Client: Which surface of the target does the binder cover?

Consultant: A mostly helical face of a PH domain-containing protein from Kaistia, possibly a single domain of it. Its aromatic and small nonpolar side chains are bordered by charged ones. All structures and binding outcomes here are computational estimates, not measurements.

Client: These are the starting sequences.

Target: MDVLELLGALHNALQAGASVDDTESWMQAFGAIRREIEADPKSDKYDIETLDVLAGKLATLIAELEAGRPEPDFKPARTWVAALGAAVHRRRS

Binder, a 76-residue minibinder: DRERLREILLERLRENVDPAEYEDFSDEDINAFLFFILSYLSRNGEDSESGLESLSPEELRRLVRDFRRASEFFRN

The predicted pose of the binder on its target:
């Protein structure tokens, strides 16, 4: 699956109403996205740093869901998925 | 150094870009946009600080619009 399609799917999944049961699929998608970015010779150090930031935001969101927090904050993870998508889109243009 | 670059970016936005284009950016959006610009500068062989200070107003506006367009692609 194309990396932009994976990013779009992950972004759509990161919404209020998502549950802890969805988190394994998020990490599977993130792993696939990271493998594609790391294998792409056009990726730069900012793409890698963005992946690292996104990993941290996903980990924080997952911890909130596992703890049963009443209003998990999806926005940081959504922001960094979109940022990575912007970077990939630009270098393909 | 990232905090300094972020402050330079915010100053350049205030000076050159219609607030309507970025006033809805959260702190996370600004940080992510900074990475987007630094990547652009790096790919053009530019130093981060001097490159950020020397971006033309037109380039800065285009970068804001490009970043917003990509983000909006995912909002649907």
């Amino acid at each position: 699956m194309d990396v932009l399609e994976l990013l779009g799917a992950l972004h759509n999944a990161l919404q209020a109403g998502a549950s802890v049961d969805d988190t394994e699929s998020w990490m599977q998608a993130f792993g696939a996205i990271r493998r594609e970015i790391e294998a792409d010779p056009k990726s730069d150090k900012y793409d890698i740093e963005t992946l690292d930031v996104l990993a941290g935001k996903l980990a924080t969101l997952i911890a909130e869901l596992e703890a049963g927090r009443p209003e998990p904050d999806f926005k940081p993870a959504r922001t960094w998925v979109a940022a990575l998508g912007a970077a990939v889109h630009r270098r393909r243009s | 150094d990232r905090e300094r670059l972020r402050e330079i970016l915010l100053e350049r936005l205030r000076e050159n870009v219609d607030p309507a284009e970025y006033e809805d950016f959260s702190d996370e959006d600004i940080n992510a946009f900074l990475f987007f610009i630094l990547s652009y500068l790096s790919r053009n062989g530019e130093d981060s600080e001097s490159g950020l200070e020397s971006l033309s107003p037109e380039e800065l506006r285009r970068l804001v619009r490009d970043f917003r367009r990509a983000s909006e692609f995912f909002r649907n």

How do they meet?

Consultant: The binder's second helix runs across the target's Trp80, Tyr46 and Arg90, with salt bridges near either end. Its fourth helix covers the target's Ala83 and Ala86 and reaches His11. Each trial makes substitutions in the incumbent, meaning the best binder so far.

Client: Does N31K/R43L give better predicted affinity than the starting design has?

Consultant: No, far poorer. Binder Arg43 forms salt bridges with the target's Asp44 and Asp47 and a hydrogen bond to the backbone of Lys42. Leucine can do neither and only grazes the target's Arg90 and Arg91. Lys31 rests on target Trp80, as the asparagine does. The lost polar contacts may matter, but so may the new charge at 31.

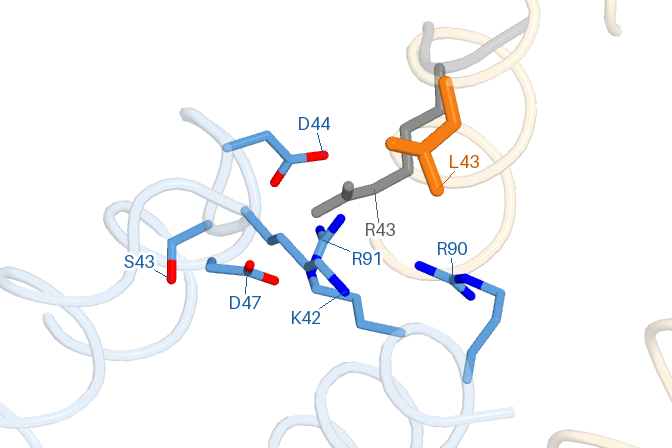
R43L near the target's Lys42, Asp44 and Asp47, with the old side chain gray, the new one orange and target residues blue. In every panel, a dashed line is a polar contact in that particular model; the text goes by what most predictions agree on, which may be fewer bonds.

Client: Does F36W/S48W reduce the binder's hold on the target?

Consultant: Yes, the predicted hold is greatly reduced. Trp36, in the second helix, keeps phenylalanine's contacts with the target's Ala86 and Arg90 and adds Ala87. In the third helix, Ser48 hardly reaches target Tyr46, whereas Trp48 lies against both it and Lys45. These added contacts don't explain the loss, though two bulky rings may be hard to accommodate.

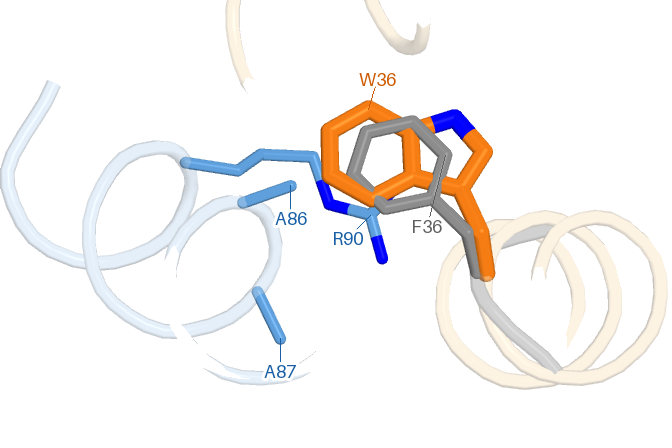
F36W beside the target's Ala86, Ala87 and Arg90.

Client: With E3P/R75A, would you call the binder stronger or weaker?

Consultant: Stronger, as predicted, and it becomes the incumbent. Neither Glu3, in the binder's first helix, nor Arg75, in its fourth, has a lasting target contact. Pro3 has none either, and Ala75 just brushes target His11. Elsewhere, binder Asp29 gains a hydrogen bond to target Thr79, so the benefit may be indirect.

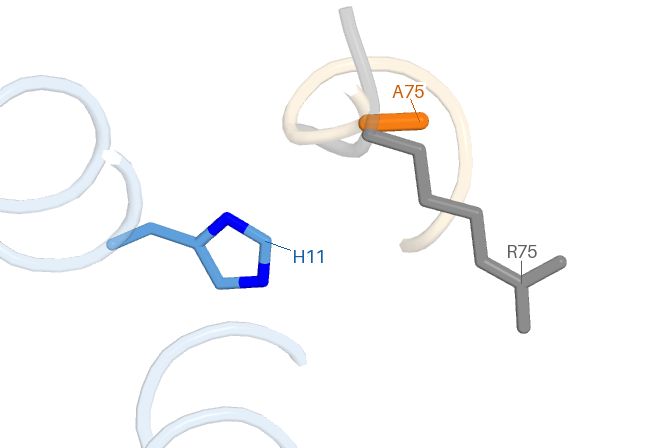
R75A near the target's His11.

Client: Does F36V/Y40A improve on the new incumbent's affinity?

Consultant: No, predicted affinity is much poorer. Binder Phe36 spans the target's Ala86, Ala87 and Arg90, with a backbone hydrogen bond to the last. Valine gives these up and contacts only Ala83. Ala40 still meets target Arg90, but offers less surface than tyrosine. Removing both rings probably leaves this patch poorly covered.

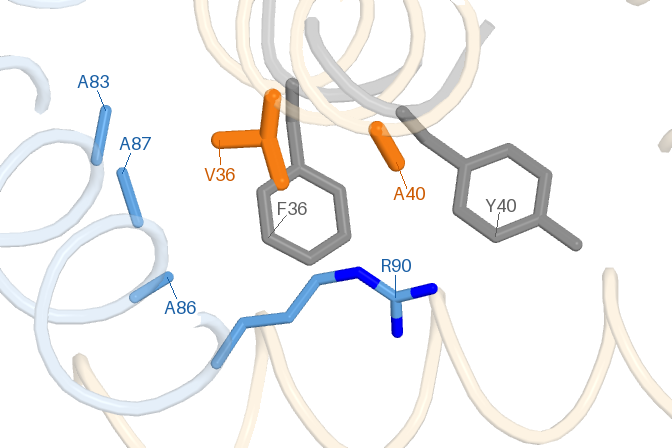
F36V and Y40A with the target's Ala83, Ala86, Ala87 and Arg90.

Client: Does E28D/F36V/E58A loosen the hold?

Consultant: Yes, the modelled hold is reduced. At the binder's position 28, aspartate preserves glutamate's salt bridge to target Lys57, its hydrogen bond to Trp80 and its packing against Pro76, Thr79 and Trp80. Position 58 stays clear of the target. That leaves Val36 as the likeliest cause, since it only skims the target's Ala83 and Arg90.

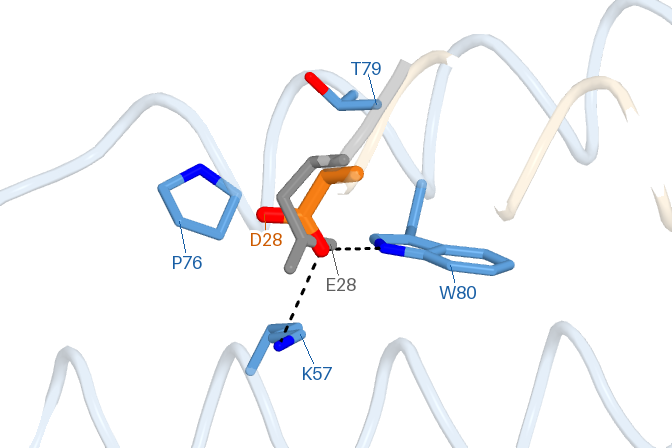
E28D among the target's Lys57, Pro76, Thr79 and Trp80.

Client: Is the binder stronger or weaker with A32M/F73T?

Consultant: Much weaker in the prediction, with no reliable bound arrangement from which to read new contacts. In the incumbent, Ala32 sits against target Trp80 and Phe73 against target His89. Methionine may crowd the first site, while threonine removes an aromatic ring from the second. Either could be responsible.

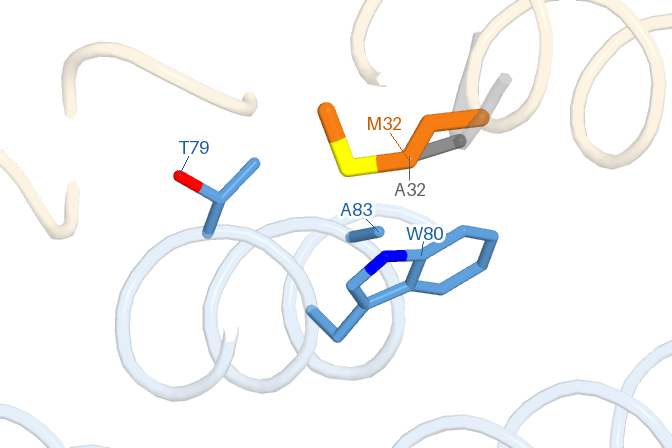
A32M beside the target's Thr79, Trp80 and Ala83.

Client: Does F35I/R43Y give better affinity?

Consultant: No, about equal predicted affinity, so the incumbent stays. Binder Phe35 lies against the target's Glu49, Thr50 and Trp80. Isoleucine, also hydrophobic, trades Thr50 for Tyr46. Tyr43 loses arginine's salt bridges and scarcely meets target Arg90. Those bridges therefore look dispensable here, and their loss alone may not explain N31K/R43L.

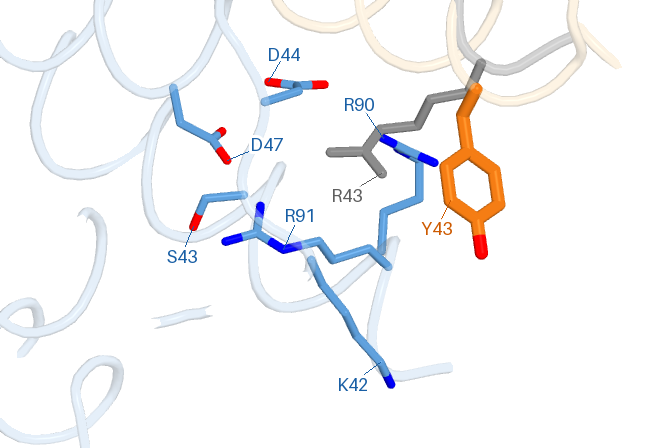
R43Y near the target's Asp44, Asp47, Arg90 and Arg91.

Client: Does E28D/R43Q/D66E reduce the hold?

Consultant: No, the computed hold is essentially unaffected, and nothing is carried forward. Binder Asp28 again reproduces glutamate's contacts. Gln43 replaces the salt bridges with hydrogen bonds to the target's Asp44 and Arg90, and removes a positive charge near Arg91, which may be an even exchange. Binder Glu66 makes only glancing contact with target Arg90.

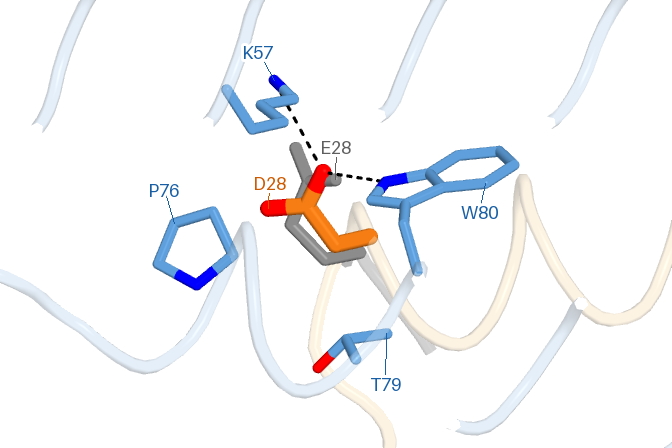
E28D with the target's Lys57, Pro76, Thr79 and Trp80.

Client: Would E28K/A32K/Y40Q make a stronger or weaker binder?

Consultant: A far weaker one is predicted, and its placement on the target is uncertain. Lys28 puts a positive charge where the binder's acid pairs with target Lys57. Lys32 brings a long, charged chain to alanine's spot against Trp80, and Gln40 removes the ring on Arg90. All three are plausible liabilities.

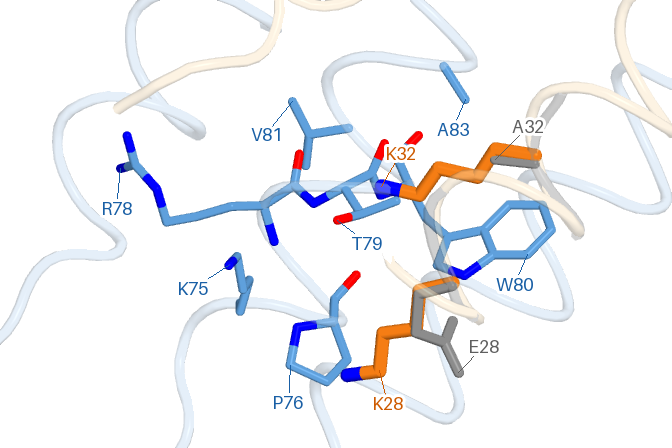
E28K and A32K, with the variant laid onto the earlier design's pose, near the target's Lys75, Pro76, Thr79 and Trp80.

Client: Does D29P/A32V/F36W bring better affinity?

Consultant: No, far poorer predicted affinity. Pro29 loses the hydrogen bond to target Thr79 and may disturb the binder's second helix. Val32 reaches target Ala83 as well as Trp80, while binder Phe67 loses Ala83, which hints at crowding. Trp36 keeps the target's Ala86 and Arg90 but misses Ala87. The blame can't be assigned to one substitution.

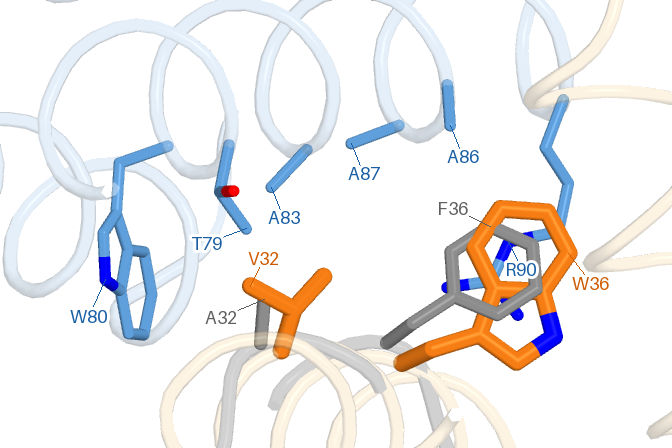
F36W and A32V against the target's Trp80, Ala83, Ala86 and Arg90.

Client: Does S26D/E28D/S71Q weaken the hold?

Consultant: No, the predicted hold becomes firmer, and this is the new incumbent. In a binder loop, Ser26 has no stable partner, but Asp26 forms a salt bridge with target Lys75. Asp28 retains glutamate's contacts, and Gln71, like serine, only brushes target Ala82. Binder Asp29 loses its bond to Thr79. The new charge pair is the likeliest benefit, though it isn't tested alone.

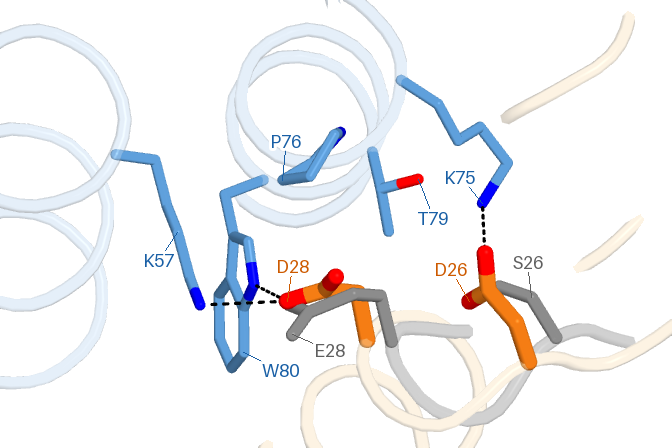
E28D and S26D near the target's Lys57, Lys75 and Trp80.

Client: Stronger or weaker with F36V/A70M?

Consultant: Weaker, by the prediction. In the binder's fourth helix, Ala70 meets only target Ala86, while methionine extends to Gly85 and His89 too. But Val36 gives up phenylalanine's grip on target Arg90 and barely reaches Ala83 and Ala86. Valine again seems too short for this site, whatever methionine adds.

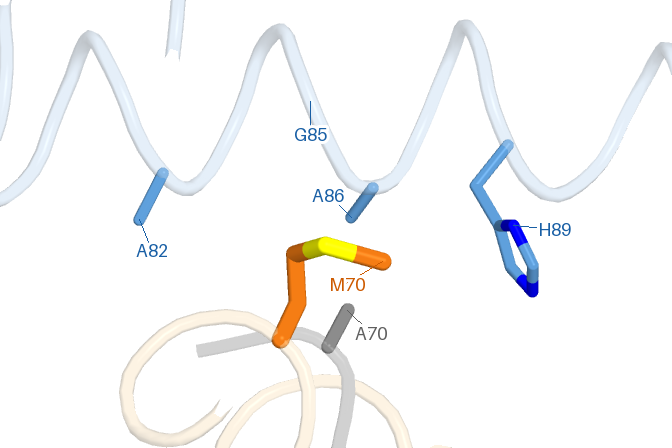
A70M beside the target's Gly85, Ala86 and His89.

Client: Does R43Q/A70M give better affinity than the incumbent has?

Consultant: No, the two are predicted to be about equal, and the incumbent stands. Binder Met70 makes the same wider contact, and Gln43 again exchanges salt bridges for hydrogen bonds to the target's Asp44 and Arg90. Binder Phe36 loses its backbone bond to Arg90. The effects may be small or may cancel.

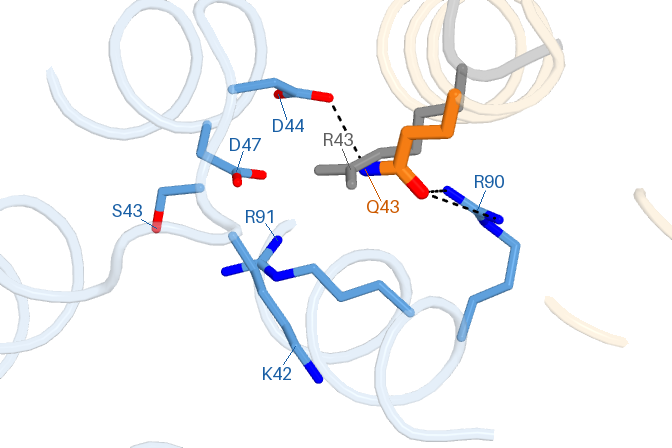
R43Q near the target's Asp44, Asp47 and Arg90.

Client: Does A32L/F35Y/S48M reduce the hold?

Consultant: Yes, the predicted hold falls sharply, and no dependable complex emerges. Binder Ala32 and Phe35 both lie against target Trp80, and both grow here, as does Ser48 at the edge of target Tyr46. Every enlargement at 32 has now accompanied a large loss. That suggests little room there, although other substitutions always come with it.

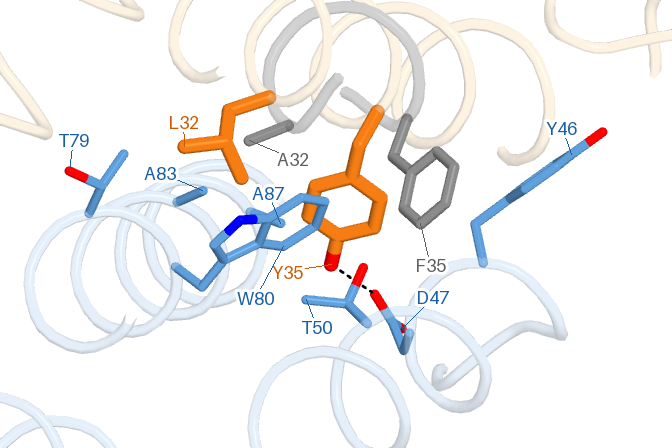
F35Y and A32L near the target's Tyr46, Thr50, Trp80 and Ala83.

Client: Would you call the F36Y/A70M binder stronger or weaker?

Consultant: Stronger in the prediction, so it takes over as incumbent. Tyr36 keeps phenylalanine's packing on the target's Ala86 and Arg90, along with the backbone hydrogen bond, and also reaches Ala87. Met70 covers the target's Gly85, Ala86 and His89. Binder Ser39 and Tyr40 gain contacts with Arg90. Methionine brings no net gain in its earlier pairings, so the benefit may come from tyrosine or from the combination.

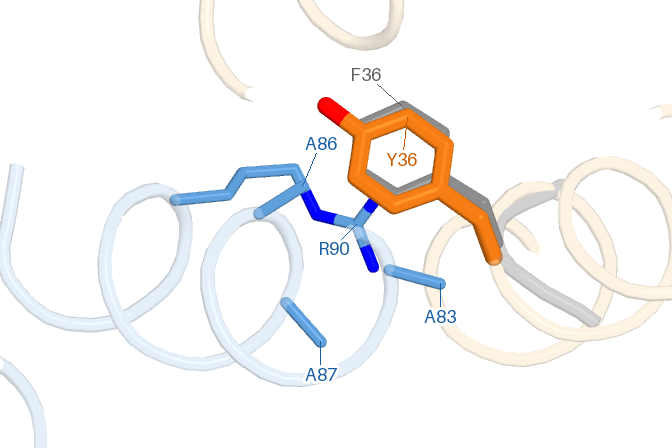
F36Y against the target's Ala83, Ala86, Ala87 and Arg90.

Client: Does Y36K/M70A give better affinity?

Consultant: No, poorer predicted affinity. Binder Lys36 loses the ring's packing and places a positive charge near target Arg90, where repulsion is likely. Ala70 withdraws from the target's Gly85 and His89, keeping only Ala86. Binder Phe67 also loses target Ala83, so coverage thins along this whole stretch of helix.

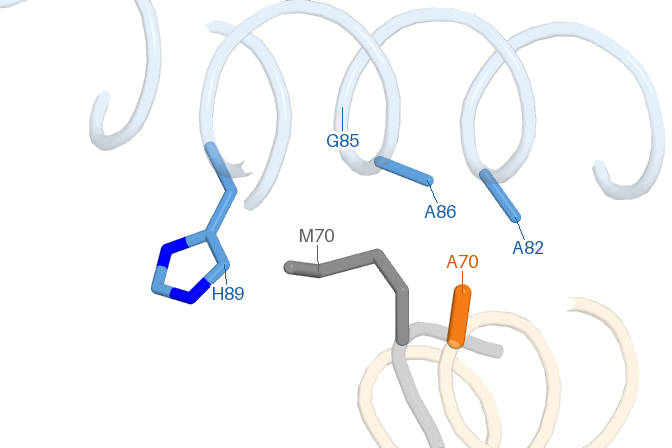
M70A beside the target's Gly85, Ala86 and His89.

Client: Does D28F/M70Y reduce the hold?

Consultant: Yes, the modelled hold is greatly reduced. Binder Phe28 lies against the target's Lys57, Pro76 and Thr79, but loses the salt bridge and all contact with Trp80, including the hydrogen bond. Tyr70 touches the same target residues as methionine. The missing acid is the more evident explanation, though the stiffer ring at 70 could contribute.

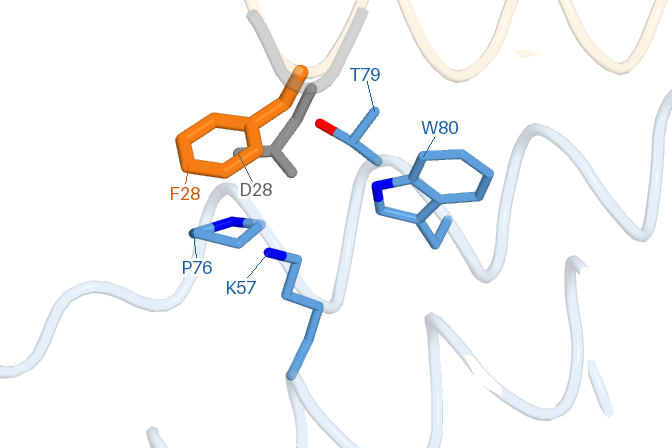
D28F among the target's Lys57, Pro76, Thr79 and Trp80.

Client: Which design is best overall?

Consultant: The one carrying E3P/S26D/E28D/F36Y/A70M/S71Q/R75A. Its predicted binding is far better than the start's, and its interface is modelled with confidence, though real binding remains unknown.

Its sequence is: DRPRLREILLERLRENVDPAEYEDFDDDDINAFLFYILSYLSRNGEDSESGLESLSPEELRRLVRDFRRMQEFFAN

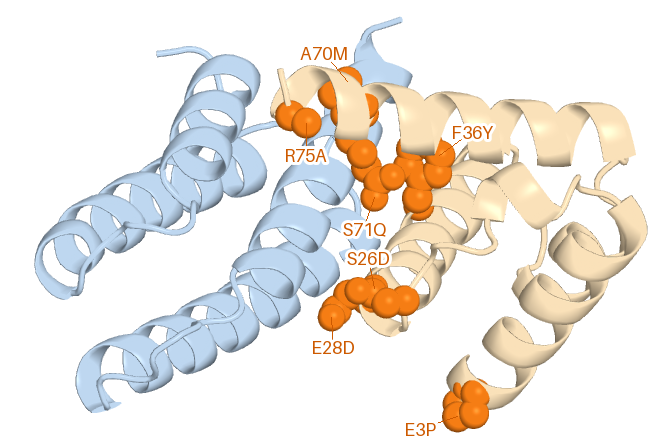
The whole final complex, with the target pale blue, the binder pale orange and side chains that differ from the start as orange spheres.

Client: What does this target want from a binder?

Consultant: The predictions favor acids facing the target's lysines: aspartate or glutamate at binder position 28 for Lys57 and Trp80, and aspartate at 26 for Lys75, which binder Asp29 also reaches. Against target Trp80, they favor a small alanine at 32 and a hydrophobic side chain at 35.

For the target's stretch from Gly85 to Arg90, they favor tyrosine or phenylalanine at 36, with the best result when tyrosine is paired with methionine at 70. Binder Leu38 and Ser39 on target Tyr46, Phe67 on Ala83 and Phe74 near His11 also carry the interface, but are never varied. Position 43 appears more tolerant, accepting glutamine or tyrosine in the combinations tried.

The predictions argue against enlarging 32, removing the acid at 28, or putting valine, lysine or tryptophan at 36. Because substitutions always come in groups, these preferences are inferred from recurring patterns.